The target is a histidine kinase from Rhizobium, or possibly a single domain of it. Its binding site is mostly helical, with a strip of alanine, leucine, valine and tyrosine side chains set among many acidic residues and a few arginines.

Target sequence: MSEARIMSEENNSAHLSALAILEVRFPDEVMRVQQLIKIDETFRSMCEDLAAAVETLTHVDRLPESVRETRRQEYADLVDALVNEIHDAIRRSNVVVLRRPADRPKS

The binder is a 91-residue minibinder that lays two helices against this site.

Starting sequence: NPAAREARREMNELIKRIIDRAKRFIEDLIEQIKAIKESGGGAELGLSPGGARRSIATLRYDIRMIIPFISFLVYLLRRANERKRRRLLAA

Structure prediction before any mutation:
């Protein structure tokens, strides 16, 4: 299997993982998230980071017991911060879409 | 928009603080290893030679488990800064 195919499959999985998280947090924005993942490289990057952070959180049990709960909380805080950054990007994209009248005909 | 910029700065500062705490924790583990070695192989700390070896092995294992955590945080900080730079250059 070529590296290009492997990289593509990992990106799709990361995007699906991020979408599942965002669907819970912002159910009314799911279609917008799917659109932004397709067209906005920076937004895709944020989603990939969210998926990676959640994946890393699943490995917190490997950490020394004395710091396990502290690290779990730190990762949860990072996930929340990434989710909030993504939410801000969604709101910003609504402003950008309104600035493109050729791409959004009015009736 | 000011709220979005403030939230972004707060995330970067959070990442930096977590990195600093994790680095300080590793430094403490390294100092514990040094203390065992410098105490006559742990004798001044009340450790048998086998107990000293097991303690050092545990400390080294803990360091090995934390390093990927720090590496990931550094990676996240780098990606966050790159997204900010791209946004500023596109403006």

Nothing here has been tested at the bench; the structures and all changes in binding are computed predictions. Each mutant is compared with the reference, the best design so far, which at first is the starting design. All replacements are in the binder.

## Mutant 1: R79Y

R79Y is predicted to weaken binding. Arg79, on the binder's second helix, forms salt bridges with target Glu48 and Asp49 and hydrogen bonds to Ser45. Tyrosine has no positive charge to offer this acidic patch, a likely cause of the loss, although the mutant cannot be placed reliably on the target.

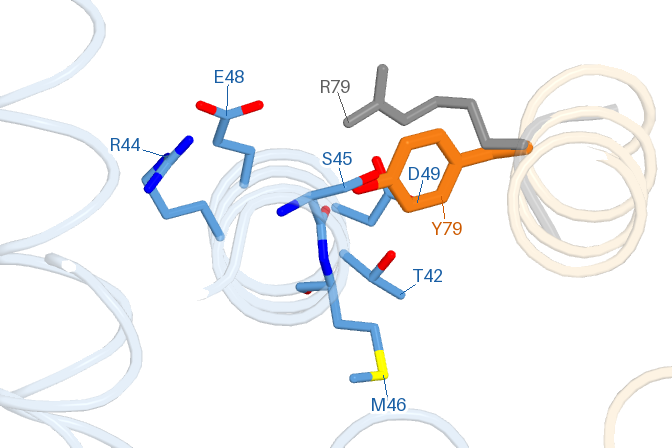
R79Y overlaid on the reference pose near target Ser45, Glu48 and Asp49, with the old side chain gray, the new one orange and target residues blue. In every panel, a dashed line is a polar contact in that particular model; only those that persist from model to model count as bonds in the text.

## Mutant 2: L76K

Predicted binding weakens with L76K. Leu76 of the binder's second helix rests against target Asp49 and Leu78. Lysine might pair with the aspartate, but it would also bring a charge up against the leucine. The mutant's pose is uncertain, so that cost is only an inference.

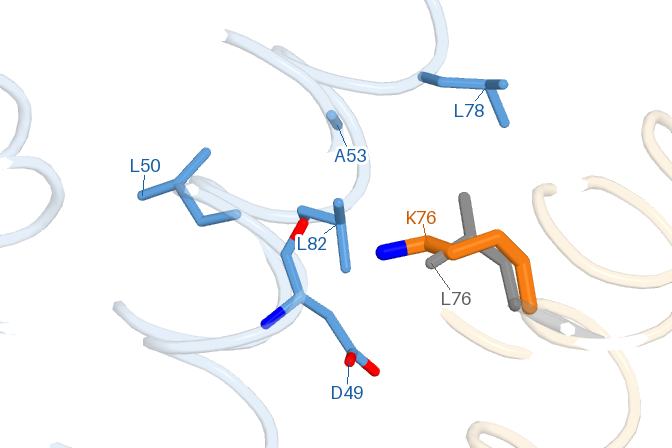
L76K superimposed on the reference pose, near target Asp49, Leu78 and Leu82.

## Mutant 3: F72Y

F72Y leaves predicted binding about the same. Binder Phe72, on the second helix, covers target Ala52, Ala53, Thr56 and Tyr75. With the added hydroxyl, the binder adopts a different pose in which its tyrosine meets target Ala81, so the result does not show that tyrosine fits the original site. Phenylalanine stays.

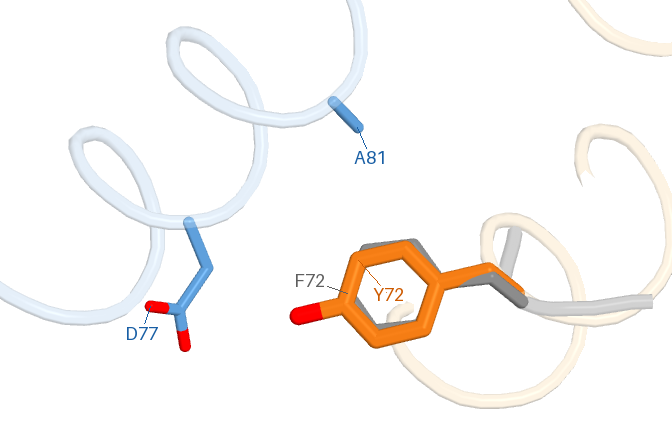
F72Y near target Asp77 and Ala81, with the old binder laid onto the new pose.

## Mutant 4: R21E

The charge reversal R21E is predicted to weaken binding. Arg21, on the binder's first helix, makes a salt bridge with target Glu74. Glutamate would plausibly turn that attraction into repulsion, but no dependable pose is available to confirm it.

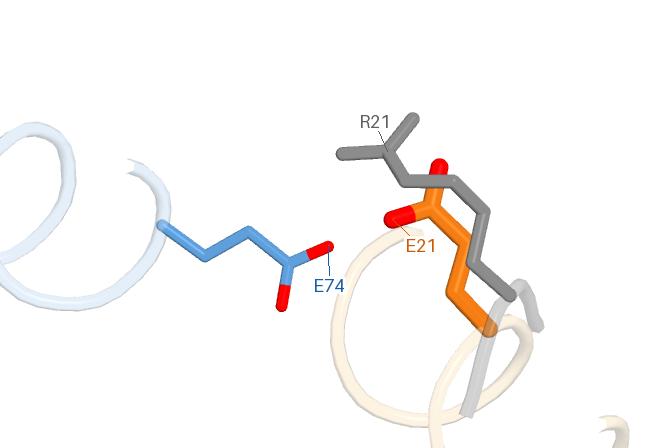
R21E beside target Glu74.

## Mutant 5: I70V

I70V is predicted to strengthen binding, and this mutant becomes the reference. Neither isoleucine nor valine at this second-helix position keeps a consistent contact with the target. Elsewhere, binder Phe69 gains contacts with target Val60 and Leu63, and binder Arg83 with target Ser45. Removing a methyl group may let the helix settle more closely, an indirect effect.

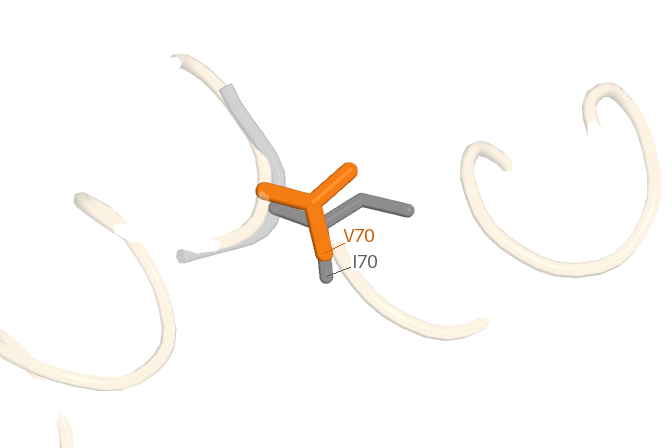
I70V, with no target residue close enough to draw.

## Mutant 6: M65Q

With M65Q, binding is expected to weaken. Met65, on the binder's second helix, only grazes target Arg62, Leu63 and Pro64. In the mutant the pose shifts, leaving the glutamine loosely near target Glu85, Asp88 and Arg91. Such faint contacts explain little of the loss.

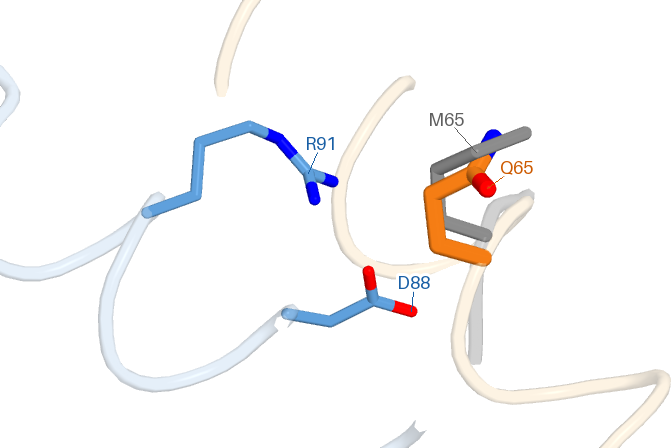
M65Q near target Asp88 and Arg91, with the old binder superimposed on the new pose.

## Mutant 7: F25E

F25E is predicted to strengthen binding greatly. Phe25, on the binder's first helix, leans on target Val67. Glutamate keeps that contact and adds a salt bridge to target Arg71, against which binder Phe69 now also rests. The new charge pair probably accounts for much of the gain. The reference now carries I70V+F25E.

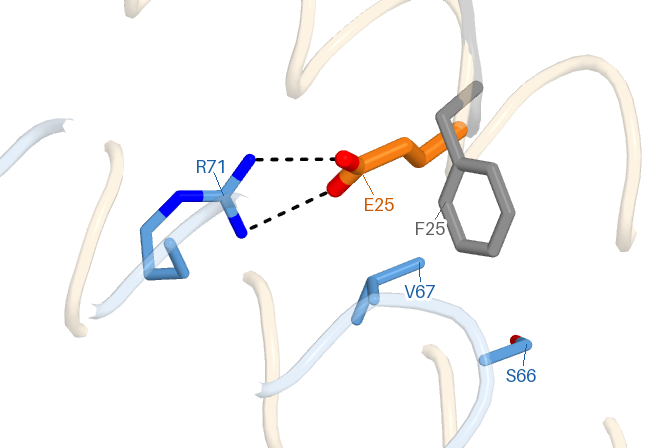
F25E with target Ser66, Val67 and Arg71.

## Mutant 8: F72G

Modelled binding weakens sharply with F72G. Glycine has no side chain to cover target Ala52, Ala53, Thr56 and Tyr75, and binder Leu76 also loses touch with target Leu78. Removing the ring probably leaves a cavity in the middle of the interface, and glycine may loosen the helix as well.

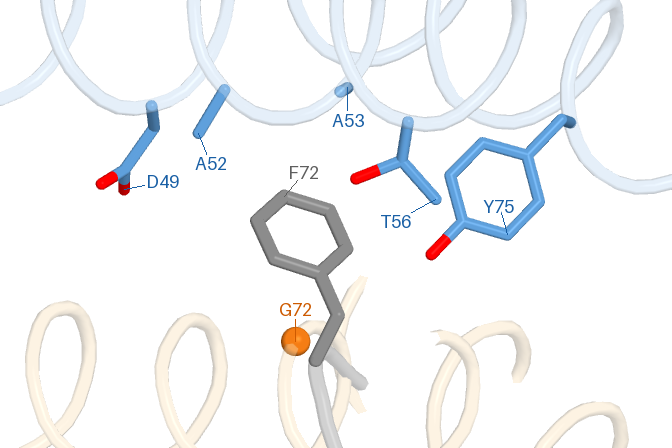
F72G opposite target Ala52, Ala53, Thr56 and Tyr75.

## Mutant 9: R21E

In the current reference, R21E makes little difference to predicted binding and is not kept. The salt bridge to target Glu74 disappears, and the glutamate merely brushes target Thr70 and Arg71. Since the same replacement was harmful in the starting design, the bridge from binder Glu25 may have made this one less necessary.

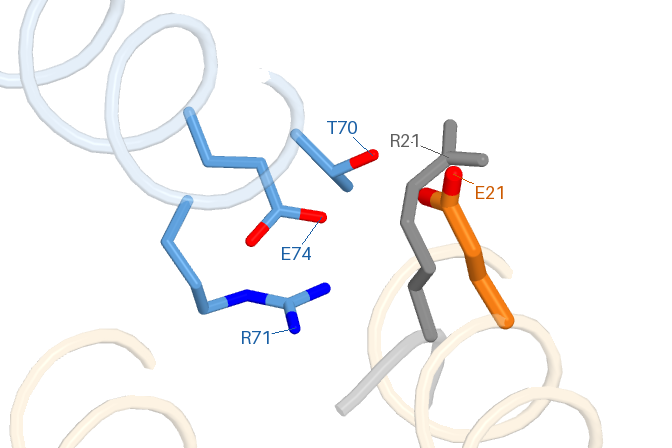
R21E among target Thr70, Arg71 and Glu74.

## Mutant 10: F72W

Enlarging the ring with F72W is predicted to weaken binding. Tryptophan retains target Ala52, Ala53 and Tyr75 but trades Thr56 for Leu78. Other contacts rearrange, with binder Ile15 leaving target Leu78 and binder Ile66 leaving target Leu63. The site appears better matched to the size of phenylalanine.

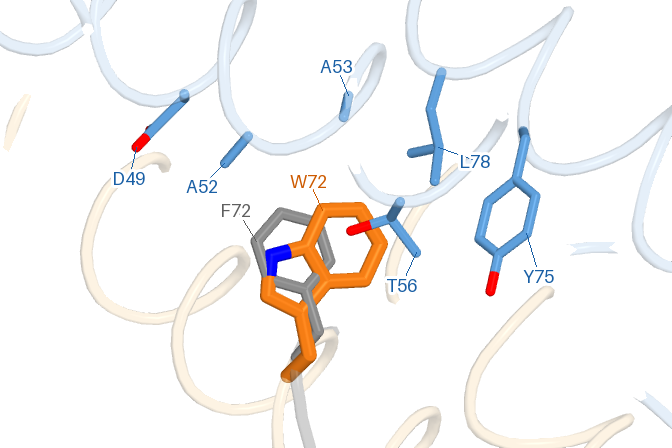
F72W with target Ala52, Ala53, Thr56, Tyr75 and Leu78.

## Mutant 11: A22Y

A22Y is predicted to weaken binding severely. Ala22, on the binder's first helix, scarcely reaches target Arg71, whereas tyrosine presses against and hydrogen bonds to both Arg71 and Glu74. However, binder Glu25 loses target Val67, and binder Ile66 loses target Leu63 and Pro64. The bulky ring seems to make its own contacts by prying others apart.

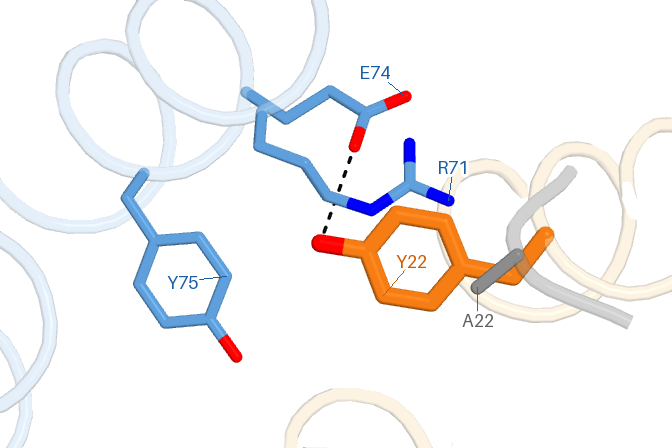
A22Y beside target Arg71, Glu74 and Tyr75.

## Mutant 12: R85V

Predicted binding strengthens with R85V, which joins I70V+F25E in the reference. Neither arginine nor valine at this position on the binder's second helix engages the target consistently, so the contacts do not explain the gain.

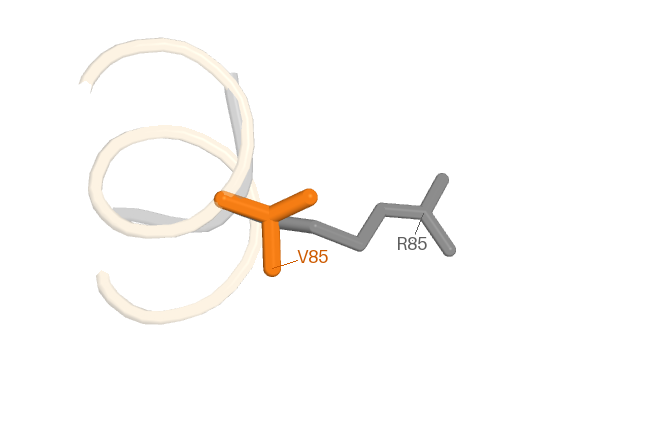
R85V, with no target residue within drawing range.

## Mutant 13: R79Y

In this background, R79Y is again predicted to weaken binding. Tyrosine makes no lasting contact, forfeiting the salt bridges to target Glu48 and Asp49 and the hydrogen bonds to Ser45. Agreement across two backgrounds supports the view that this patch favors a positively charged hydrogen bond donor.

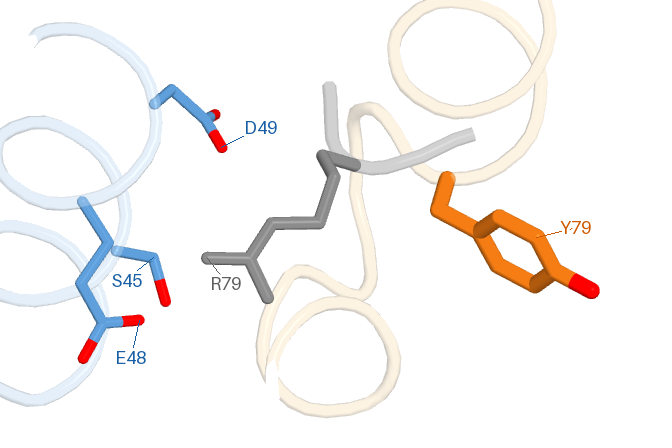
R79Y facing target Ser45, Glu48 and Asp49.

## Mutant 14: F69I

F69I is expected to weaken binding. Phe69, on the binder's second helix, nestles among target Thr56, His59, Val60, Leu63, Arg71 and Tyr75, with a backbone hydrogen bond to Tyr75. Isoleucine touches only the tyrosine and lacks the hydrogen bond, apparently leaving much of the pocket unfilled.

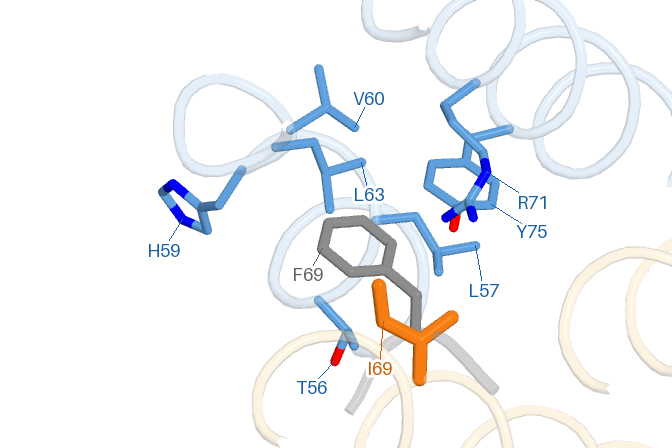
F69I among target Thr56, His59, Val60, Leu63, Arg71 and Tyr75.

## Mutant 15: F69L

Predicted binding is essentially unchanged by F69L, and the reference stands. In a shifted pose, leucine keeps target Val60, Leu63, Arg71 and Tyr75, along with the backbone hydrogen bond. Leucine and isoleucine are isomers, so their different outcomes suggest that fit matters beyond size alone.

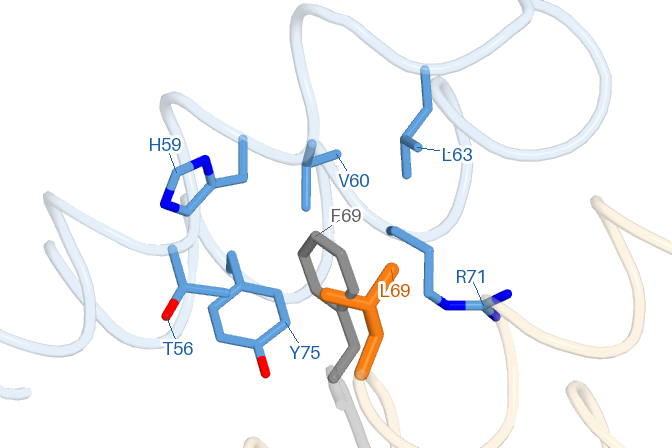
F69L with target Val60, Leu63, Arg71 and Tyr75.

## Mutant 16: L14F

The replacement L14F is predicted to weaken binding. Leu14, on the binder's first helix, lies against target Asp77, and phenylalanine also reaches Leu78 and Ala81. Farther along, binder Glu25 loses target Val67 and binder Met65 loses target Arg62. Extra bulk at one end may disturb the fit at the other.

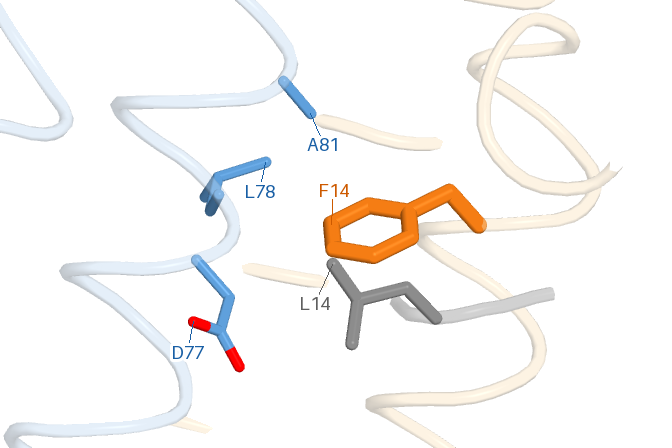
L14F against target Asp77, Leu78 and Ala81.

## Mutant 17: D62G

D62G has no appreciable effect on predicted binding and is not carried forward. Asp62, on the binder's second helix, sits against target Pro64, which glycine hardly reaches. That contact seems to contribute little, or is offset by new ones such as binder Ile66 with target Val67.

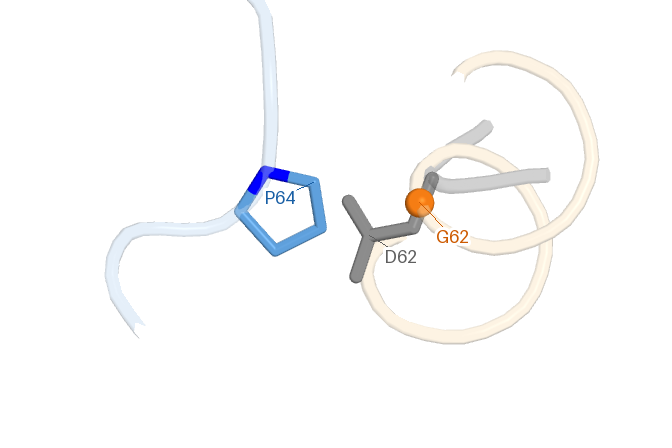
D62G next to target Pro64.

## Mutant 18: F69T

Modelled binding holds about level with F69T, so the reference is retained. The pose shifts, and threonine keeps target Leu63, Arg71 and Tyr75 and the backbone hydrogen bond. Threonine is beta-branched like isoleucine, so branching alone cannot explain F69I. These contacts, shared by phenylalanine, leucine and threonine, are the likelier requirement.

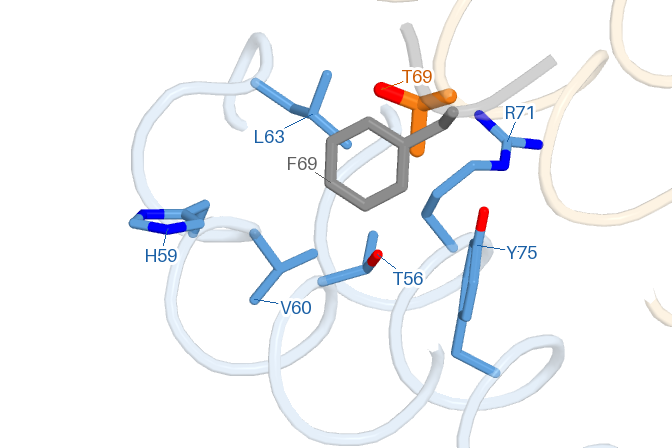
F69T near target Leu63, Arg71 and Tyr75.

## Mutant 19: I66Y

I66Y is predicted to weaken binding greatly. Ile66, on the binder's second helix, fits against Leu63 and Pro64 in a target loop, while tyrosine keeps only the proline. The long, polar-tipped ring probably suits this nonpolar surface poorly, although the lost contact alone hardly accounts for so large an effect.

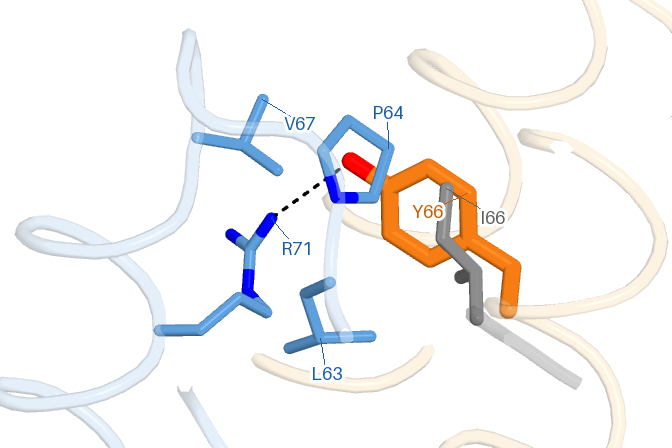
I66Y with target Leu63, Pro64, Val67 and Arg71.

## What the target favors

The best design carries I70V+F25E+R85V. It is predicted to bind far more strongly than the starting design, and its interface is modelled with confidence.

Final sequence: NPAAREARREMNELIKRIIDRAKREIEDLIEQIKAIKESGGGAELGLSPGGARRSIATLRYDIRMIIPFVSFLVYLLRRANERKVRRLLAA

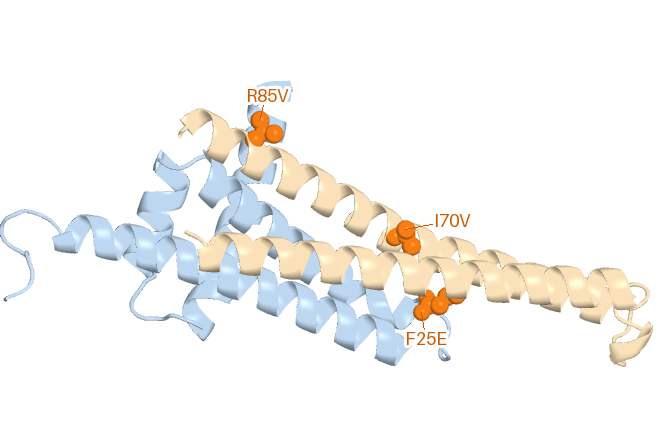
The final complex, with the target pale blue, the binder pale orange and the side chains changed by I70V+F25E+R85V as orange spheres.

The predictions favor a nonpolar center on the binder's second helix: Ile66 against the target loop, Phe72 over target Ala52, Ala53, Thr56 and Tyr75, and Leu76 beside target Leu78. Binder position 69 accepts phenylalanine, leucine or threonine, each reaching target Leu63, Arg71 and Tyr75, but fares worse with isoleucine.

Around this center they favor complementary charges, especially binder Glu25 opposite target Arg71 and binder Arg79 opposite target Glu48 and Asp49. Binder Arg21 matters in one background but little in another. Binder Arg83, Arg86 and Arg87 also form modelled salt bridges, though no mutant tests them. Valine is favored at binder positions 70 and 85 without consistent target contact.

The predictions disfavor aromatic bulk at binder positions 14, 22 and 66, glycine or tryptophan at 72, glutamine at 65, lysine at 76 and tyrosine at 79. On this surface, matching a target charge while preserving the existing fit is predicted to serve better than adding contacts with a larger side chain.